Scientist: This site on a cadherin domain-containing protein mixes leucines and phenylalanines with acidic and amide side chains. How does a helical minibinder cover the oily surface without leaving polar groups cut off from water and unpaired?

The target is: MKLNDFLKTELLGNKFLAVKGYSEVLDRETQKLSAYRLNVSIQDESSDFFMEMIQVKVNNVAPSLSVQDLKNNKTTPVLLQDLNVGQFNGNLWFSCADVLPANK

The starting binder is: SPELRARIMLRVLRQLLRESQEEAEKVRKREPAYSRQLEEIVKVLEEAIRDIERKGVISERAKRLIEEINEMFSKVL

Computed backbone of the complex, before any changes:
């Protein structure tokens, strides 16, 4: 039984609003784009964290919602594909595989 | 924000505490040594929760307590 077994994405709900655009994550050694970071607001009213902001690492250099799509909109409803949550030494992290448009 | 991270961690630690207490009680008669191990873990969980509740963030002390909890669980299972 590990602490990460209790870090479930259901804690966050399934409604998210992207805020501002992507920011780039560069590989430290190659300086090439390796991922994006996206600030999202938790919009599921059933979550204890409703209206809170988290930063999600997007492990995709060509997400389905493009950089241009989010640059033109300051806030956008999104689906976070394969959202994961965990911790390392009490430090929480959030990641996903892709960012897709959500129904409004 | 460190405060949001603390609130998420508290939610998870409280769930783990509740499940550890329930398991300890469930197995108290059949597996008393296992039940006692879980009760020792419960004590450390309670300490970590109190520290985070008091400070509003995940302190260095709370991080060490969380690592201890993970280590204790690895020895039980």
């Amino acid at each position: 039984m590990k602490l990460n077994d209790f870090l479930k994405t259901e804690l966050l709900g399934n409604k998210f609003l992207a805020v501002k655009g992507y920011s780039e994550v560069l590989d430290r050694e190659t300086q090439k784009l390796s991922a994006y970071r996206l600030n999202v607001s938790i919009q599921d009213e059933s979550s204890d964290f409703f209206m809170e902001m988290i930063q999600v690492k997007v492990n995709n250099v060509a997400p389905s919602l493009s950089v241009q799509d989010l640059k033109n909109n300051k806030t956008t409803p999104v689906l976070l594909q394969d959202l994961n949550v965990g911790q390392f030494n009490g430090n929480l992290w959030f990641s996903c595989a892709d960012v897709l448009p959500a129904n409004k | 924000s460190p405060e949001l991270r603390a609130r998420i961690m508290l939610r998870v630690l409280r769930q783990l505490l509740r499940e550890s207490q329930e398991e300890a009680e469930k197995v108290r008669k059949r597996e008393p040594a296992y039940s006692r191990q879980l009760e020792e873990i419960v004590k450390v969980l309670e300490e970590a929760i109190r520290d985070i509740e008091r400070k509003g963030v995940i302190s260095e002390r709370a991080k060490r307590l969380i690592e201890e909890i993970n280590e204790m669980f690895s020895k039980v299972l």

Colleague: We can take it one replacement at a time. All the structures and changes in binding here are predictions, with no measurement behind them.

Scientist: What does R5E do in the binder's first helix?

Colleague: It ranks higher and becomes the current lead. Arginine touches target L92 and hydrogen-bonds to its backbone, while glutamate keeps only the packing. Losing a bond hardly explains a gain, so the change of charge may matter.

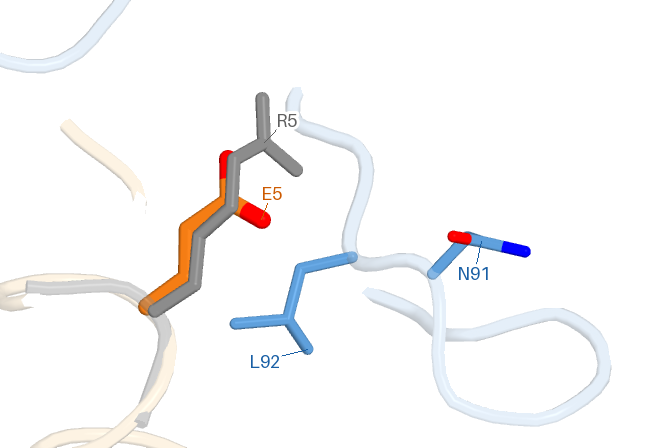
R5E beside target N91 and L92, with the old side chain gray, the new one orange and target residues blue. The close-ups each come from a single predicted structure, whose polar contacts are dashed; only those that persist from model to model count as bonds in the text.

Scientist: And N70D, in the third helix?

Colleague: This ranks higher too and is carried forward. Asparagine only grazes target L3 and Q87, whereas aspartate hydrogen-bonds to Q87. Pairing a carboxylate with that amide plausibly outweighs the lost contact between binder E23 and target M1.

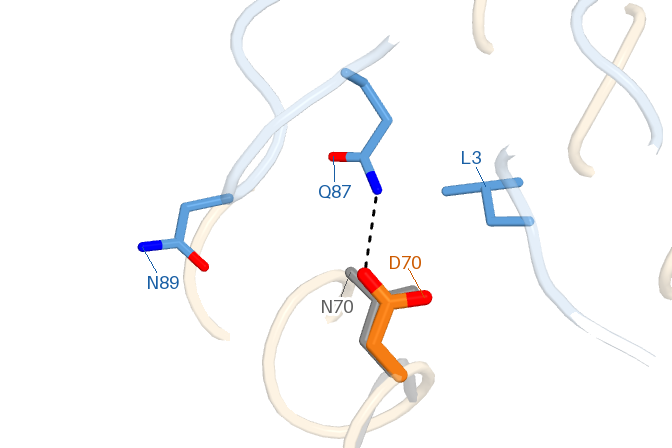
N70D with target L3, Q87 and N89.

Scientist: What about D70P at the same position?

Colleague: It ranks far lower, so aspartate stays. The bond to target Q87 disappears, although binder E23 regains target M1. Proline lacks a backbone amide hydrogen and probably disturbs the helix as well.

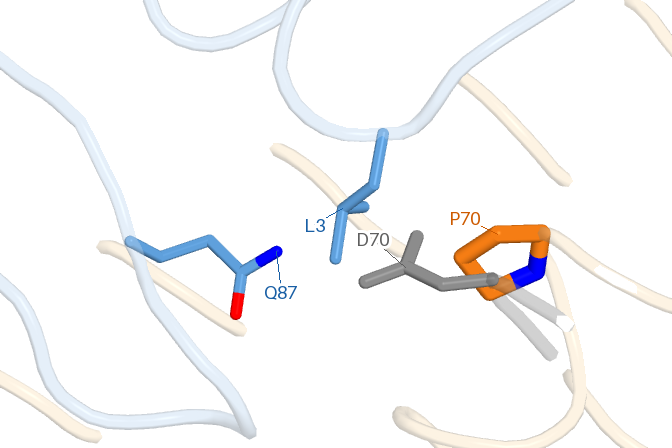
D70P with target L3 and Q87.

Scientist: How does E67Y fare, a turn away?

Colleague: The ranking is about the same, and the current lead stands. Glutamate rests against target N89, which tyrosine merely brushes, so the ring finds little to cover.

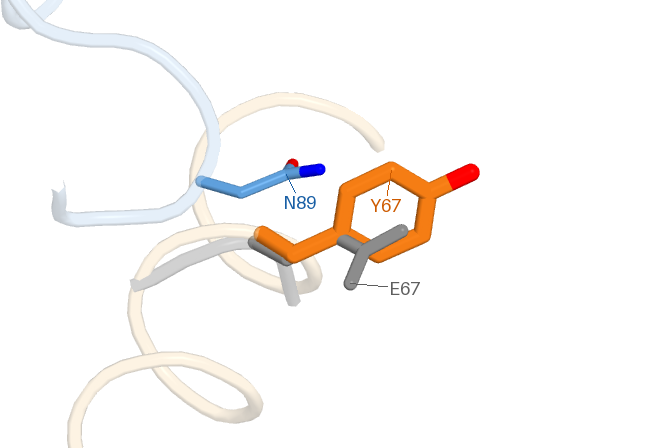
E67Y beside target N89.

Scientist: Back in the first helix, what about E5I?

Colleague: That variant ranks lower. Both side chains touch target L92, but binder K63 loses its packing against target G90 and N91. Since glutamate outranks both arginine and isoleucine, I infer that negative charge suits this position.

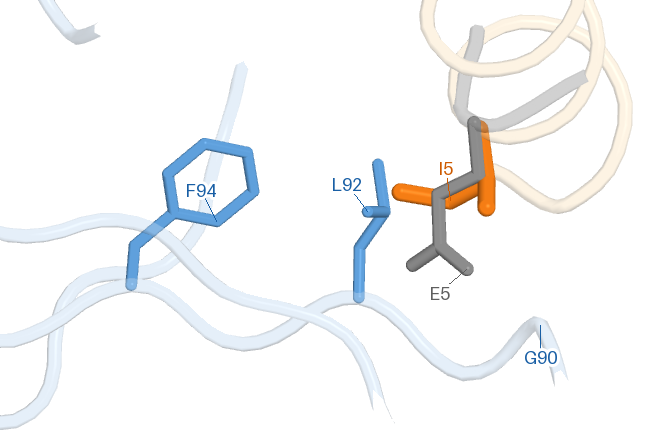
E5I with target G90, L92 and F94.

Scientist: And V12K, further along that helix?

Colleague: It ranks far lower. Valine sits against target L3, F6 and L7, and with lysine the binder cannot be placed reliably. A long, charged side chain probably has neither room nor a partner among those hydrophobic residues.

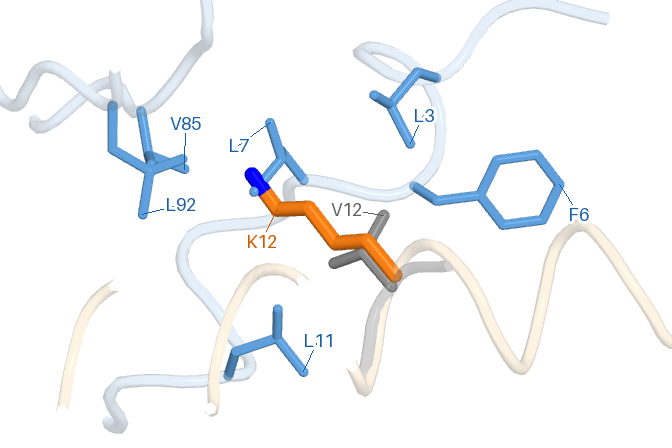
V12K laid onto the earlier design's pose, with target residues including L3, F6 and L7.

Scientist: What happens with R7H?

Colleague: The design ranks lower. From the first helix, arginine forms a salt bridge with target E52, hydrogen-bonds to the backbone of D48 and leans on F49. Histidine keeps only F49, presumably because it is shorter and mostly uncharged.

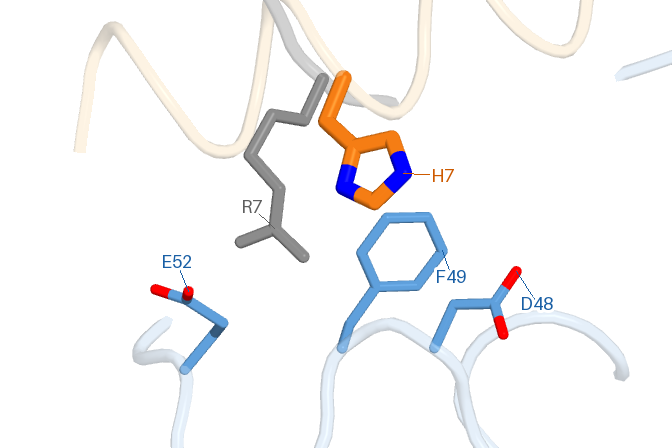
R7H with target D48, F49 and E52.

Scientist: How about V12A?

Colleague: It ranks far higher and joins R5E and N70D in the current lead. Alanine still touches target F6 and L7 but gives up L3. Elsewhere, binder S1 gains packing and a hydrogen bond with target E52, binder L4 trades target E52 for L12, and binder R7 loses its bonds to target E52 and the D48 backbone. The smaller side chain may let the helix settle differently, and tight space would also fit the lysine result.

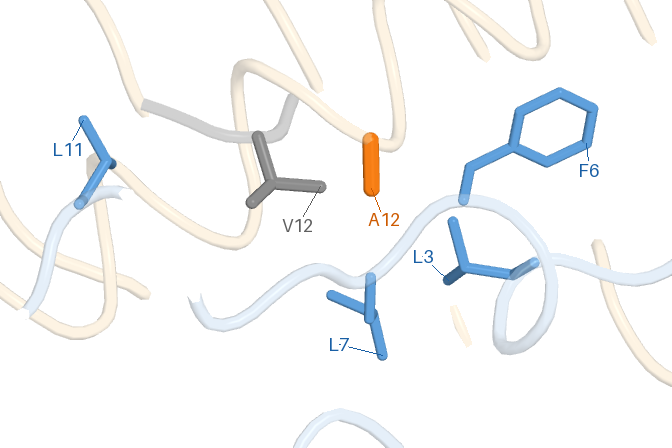
V12A with target L3, F6, L7 and L11.

Scientist: What does K63I do in the third helix?

Colleague: It ranks lower. Lysine lies along target G90 and N91 and hydrogen-bonds to N91, while isoleucine only skims N89 and G90. The contacts of binder S1, L4 and R7 also revert to their earlier arrangement. That target loop seems to favor a long side chain with a polar tip.

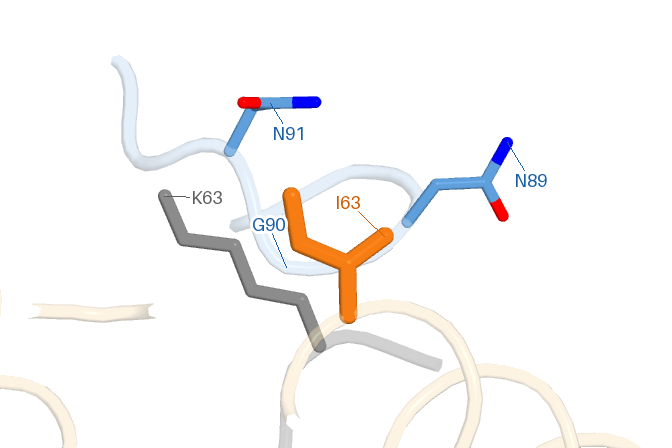
K63I with target N89, G90 and N91.

Scientist: And L77K, at the binder's C-terminus?

Colleague: The ranking hardly moves, so leucine stays. It makes only glancing contact with target M1, and lysine makes no lasting contact, so little appears to be at stake.

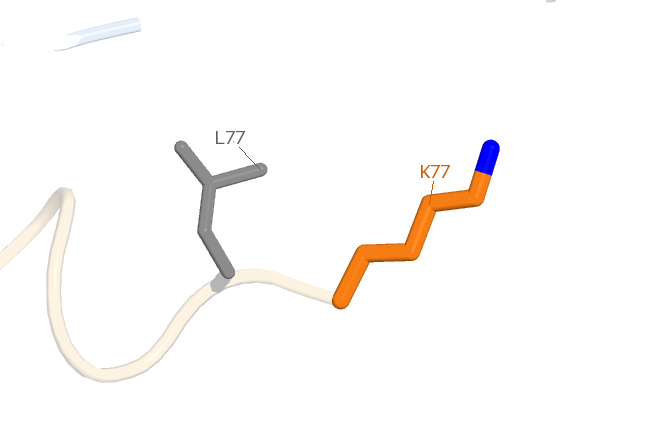
L77K, with the old binder laid onto the new pose and no target residue near enough to draw.

Scientist: What about Q15Y in the first helix?

Colleague: It comes out about level and is not kept. Glutamine and tyrosine both lie against target F6, and pairing two aromatic rings brings no evident advantage.

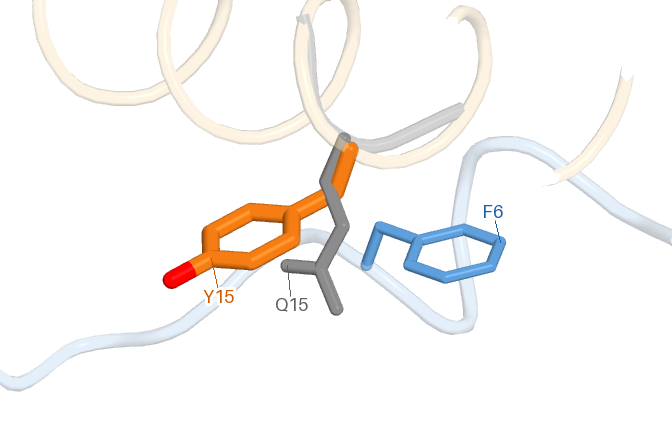
Q15Y beside target F6.

Scientist: How does L4R fare, near the start of that helix?

Colleague: This one ranks lower. Leucine nestles against target L12, F49 and I54, whereas arginine turns to target E52 and forms a salt bridge. Binder R11 gains another with target D48, binder I8 shifts from target F94 to F49, and binder S1 and R7 lose packing. The new charge pairs apparently cannot make up for leaving the hydrophobic patch.

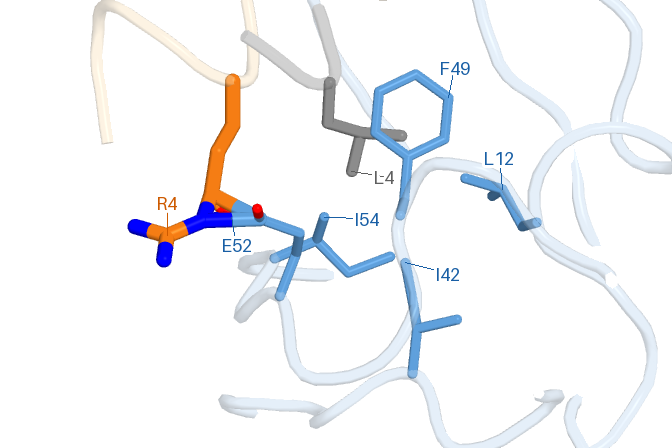
L4R with target L12, I42, F49, E52 and I54.

Scientist: And E19M, further down the same helix?

Colleague: The rank is essentially unchanged, and glutamate remains. Either side chain touches target F6, which suggests that this contact does not depend on charge.

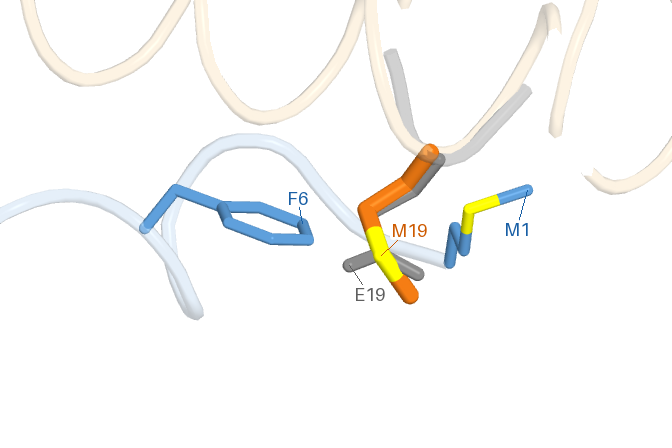
E19M with target M1 and F6.

Scientist: What does M9L do?

Colleague: It roughly ties with the current lead, which stays. From the first helix, methionine reaches target Q87, G90 and L92, and leucine swaps L92 for target L3. Binder S1, L4 and R7 return to their older contacts, so that rearrangement alone seems not to decide the ranking.

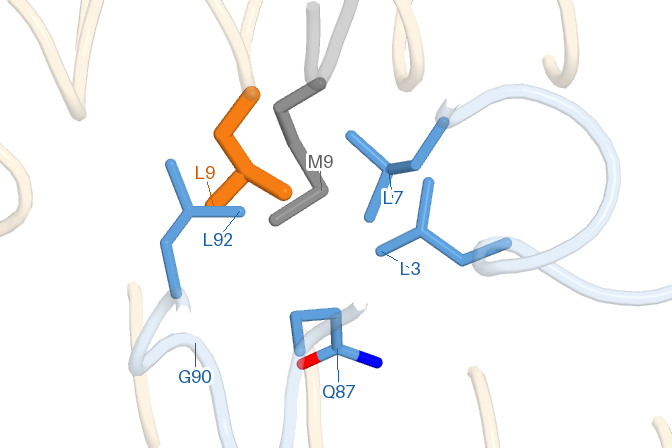
M9L with target L3, L7, Q87, G90 and L92.

Scientist: What about L38I in the second helix?

Colleague: It ranks about the same and is set aside. Leucine scarcely reaches target M1 and isoleucine holds no contact, as suits a position on the fringe of the interface.

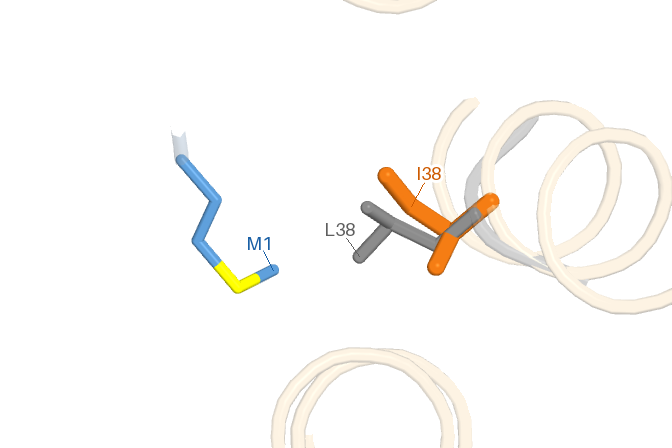
L38I with target M1.

Scientist: And D70L?

Colleague: The variant ranks lower. Leucine cannot make aspartate's hydrogen bond to target Q87 and only brushes that residue and L3. Binder M9 gains contact with target L3, and binder E67 hydrogen-bonds to target N89, but these apparently do not compensate.

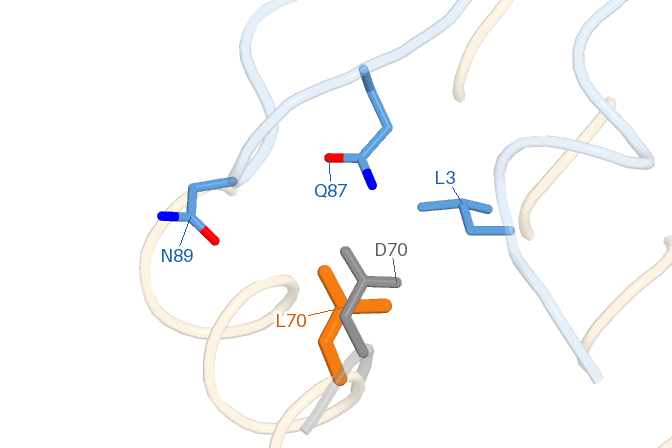
D70L with target L3, Q87 and N89.

Scientist: How does M9R turn out?

Colleague: It ranks far lower. Methionine fits against target Q87, G90 and L92, but the arginine variant has no dependable predicted placement. Since leucine is tolerated, the likely problem is a bulky, charged group in a spot suited to nonpolar packing.

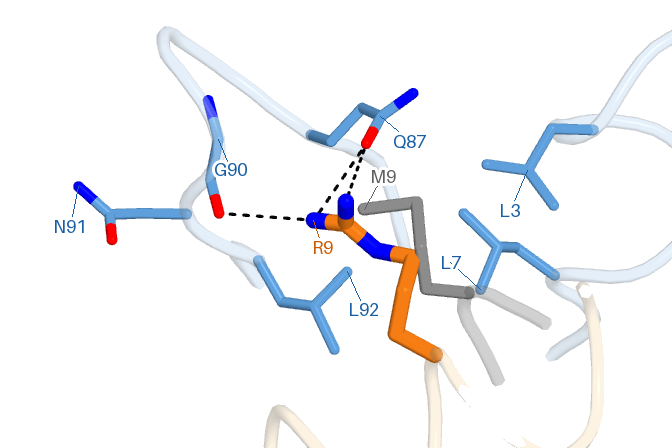
M9R with target residues including Q87, G90 and L92.

Scientist: Which design is best overall?

Colleague: The one carrying R5E, V12A and N70D. It ranks far higher than the start, and its interface is predicted with confidence.

Its sequence is: SPELEARIMLRALRQLLRESQEEAEKVRKREPAYSRQLEEIVKVLEEAIRDIERKGVISERAKRLIEEIDEMFSKVL

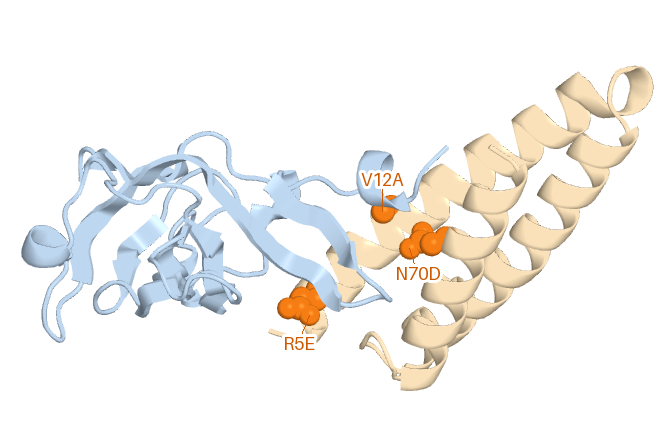
The whole final complex, with the target pale blue, the binder pale orange and side chains that differ from the start as orange spheres.

Scientist: So what does this target want from a binder?

Colleague: The predictions favor a first helix with a well-fitted nonpolar face: leucine at binder position 4, methionine or leucine at 9, and a small alanine at 12, against target F6 and L7. Binder I8, L13 and L16 extend that face, though no variant tests them.

Around it, they favor particular polar residues on the binder: glutamate at 5, arginine at 7 near target D48 and E52, lysine at 63 for target N91, and aspartate at 70 for target Q87. The single replacements at binder positions 15, 19, 38, 67 and 77 make little difference. The predictions argue against positive charge at 4, 9 or 12, proline at 70, and oily side chains in place of the polar ones at 5, 63 and 70.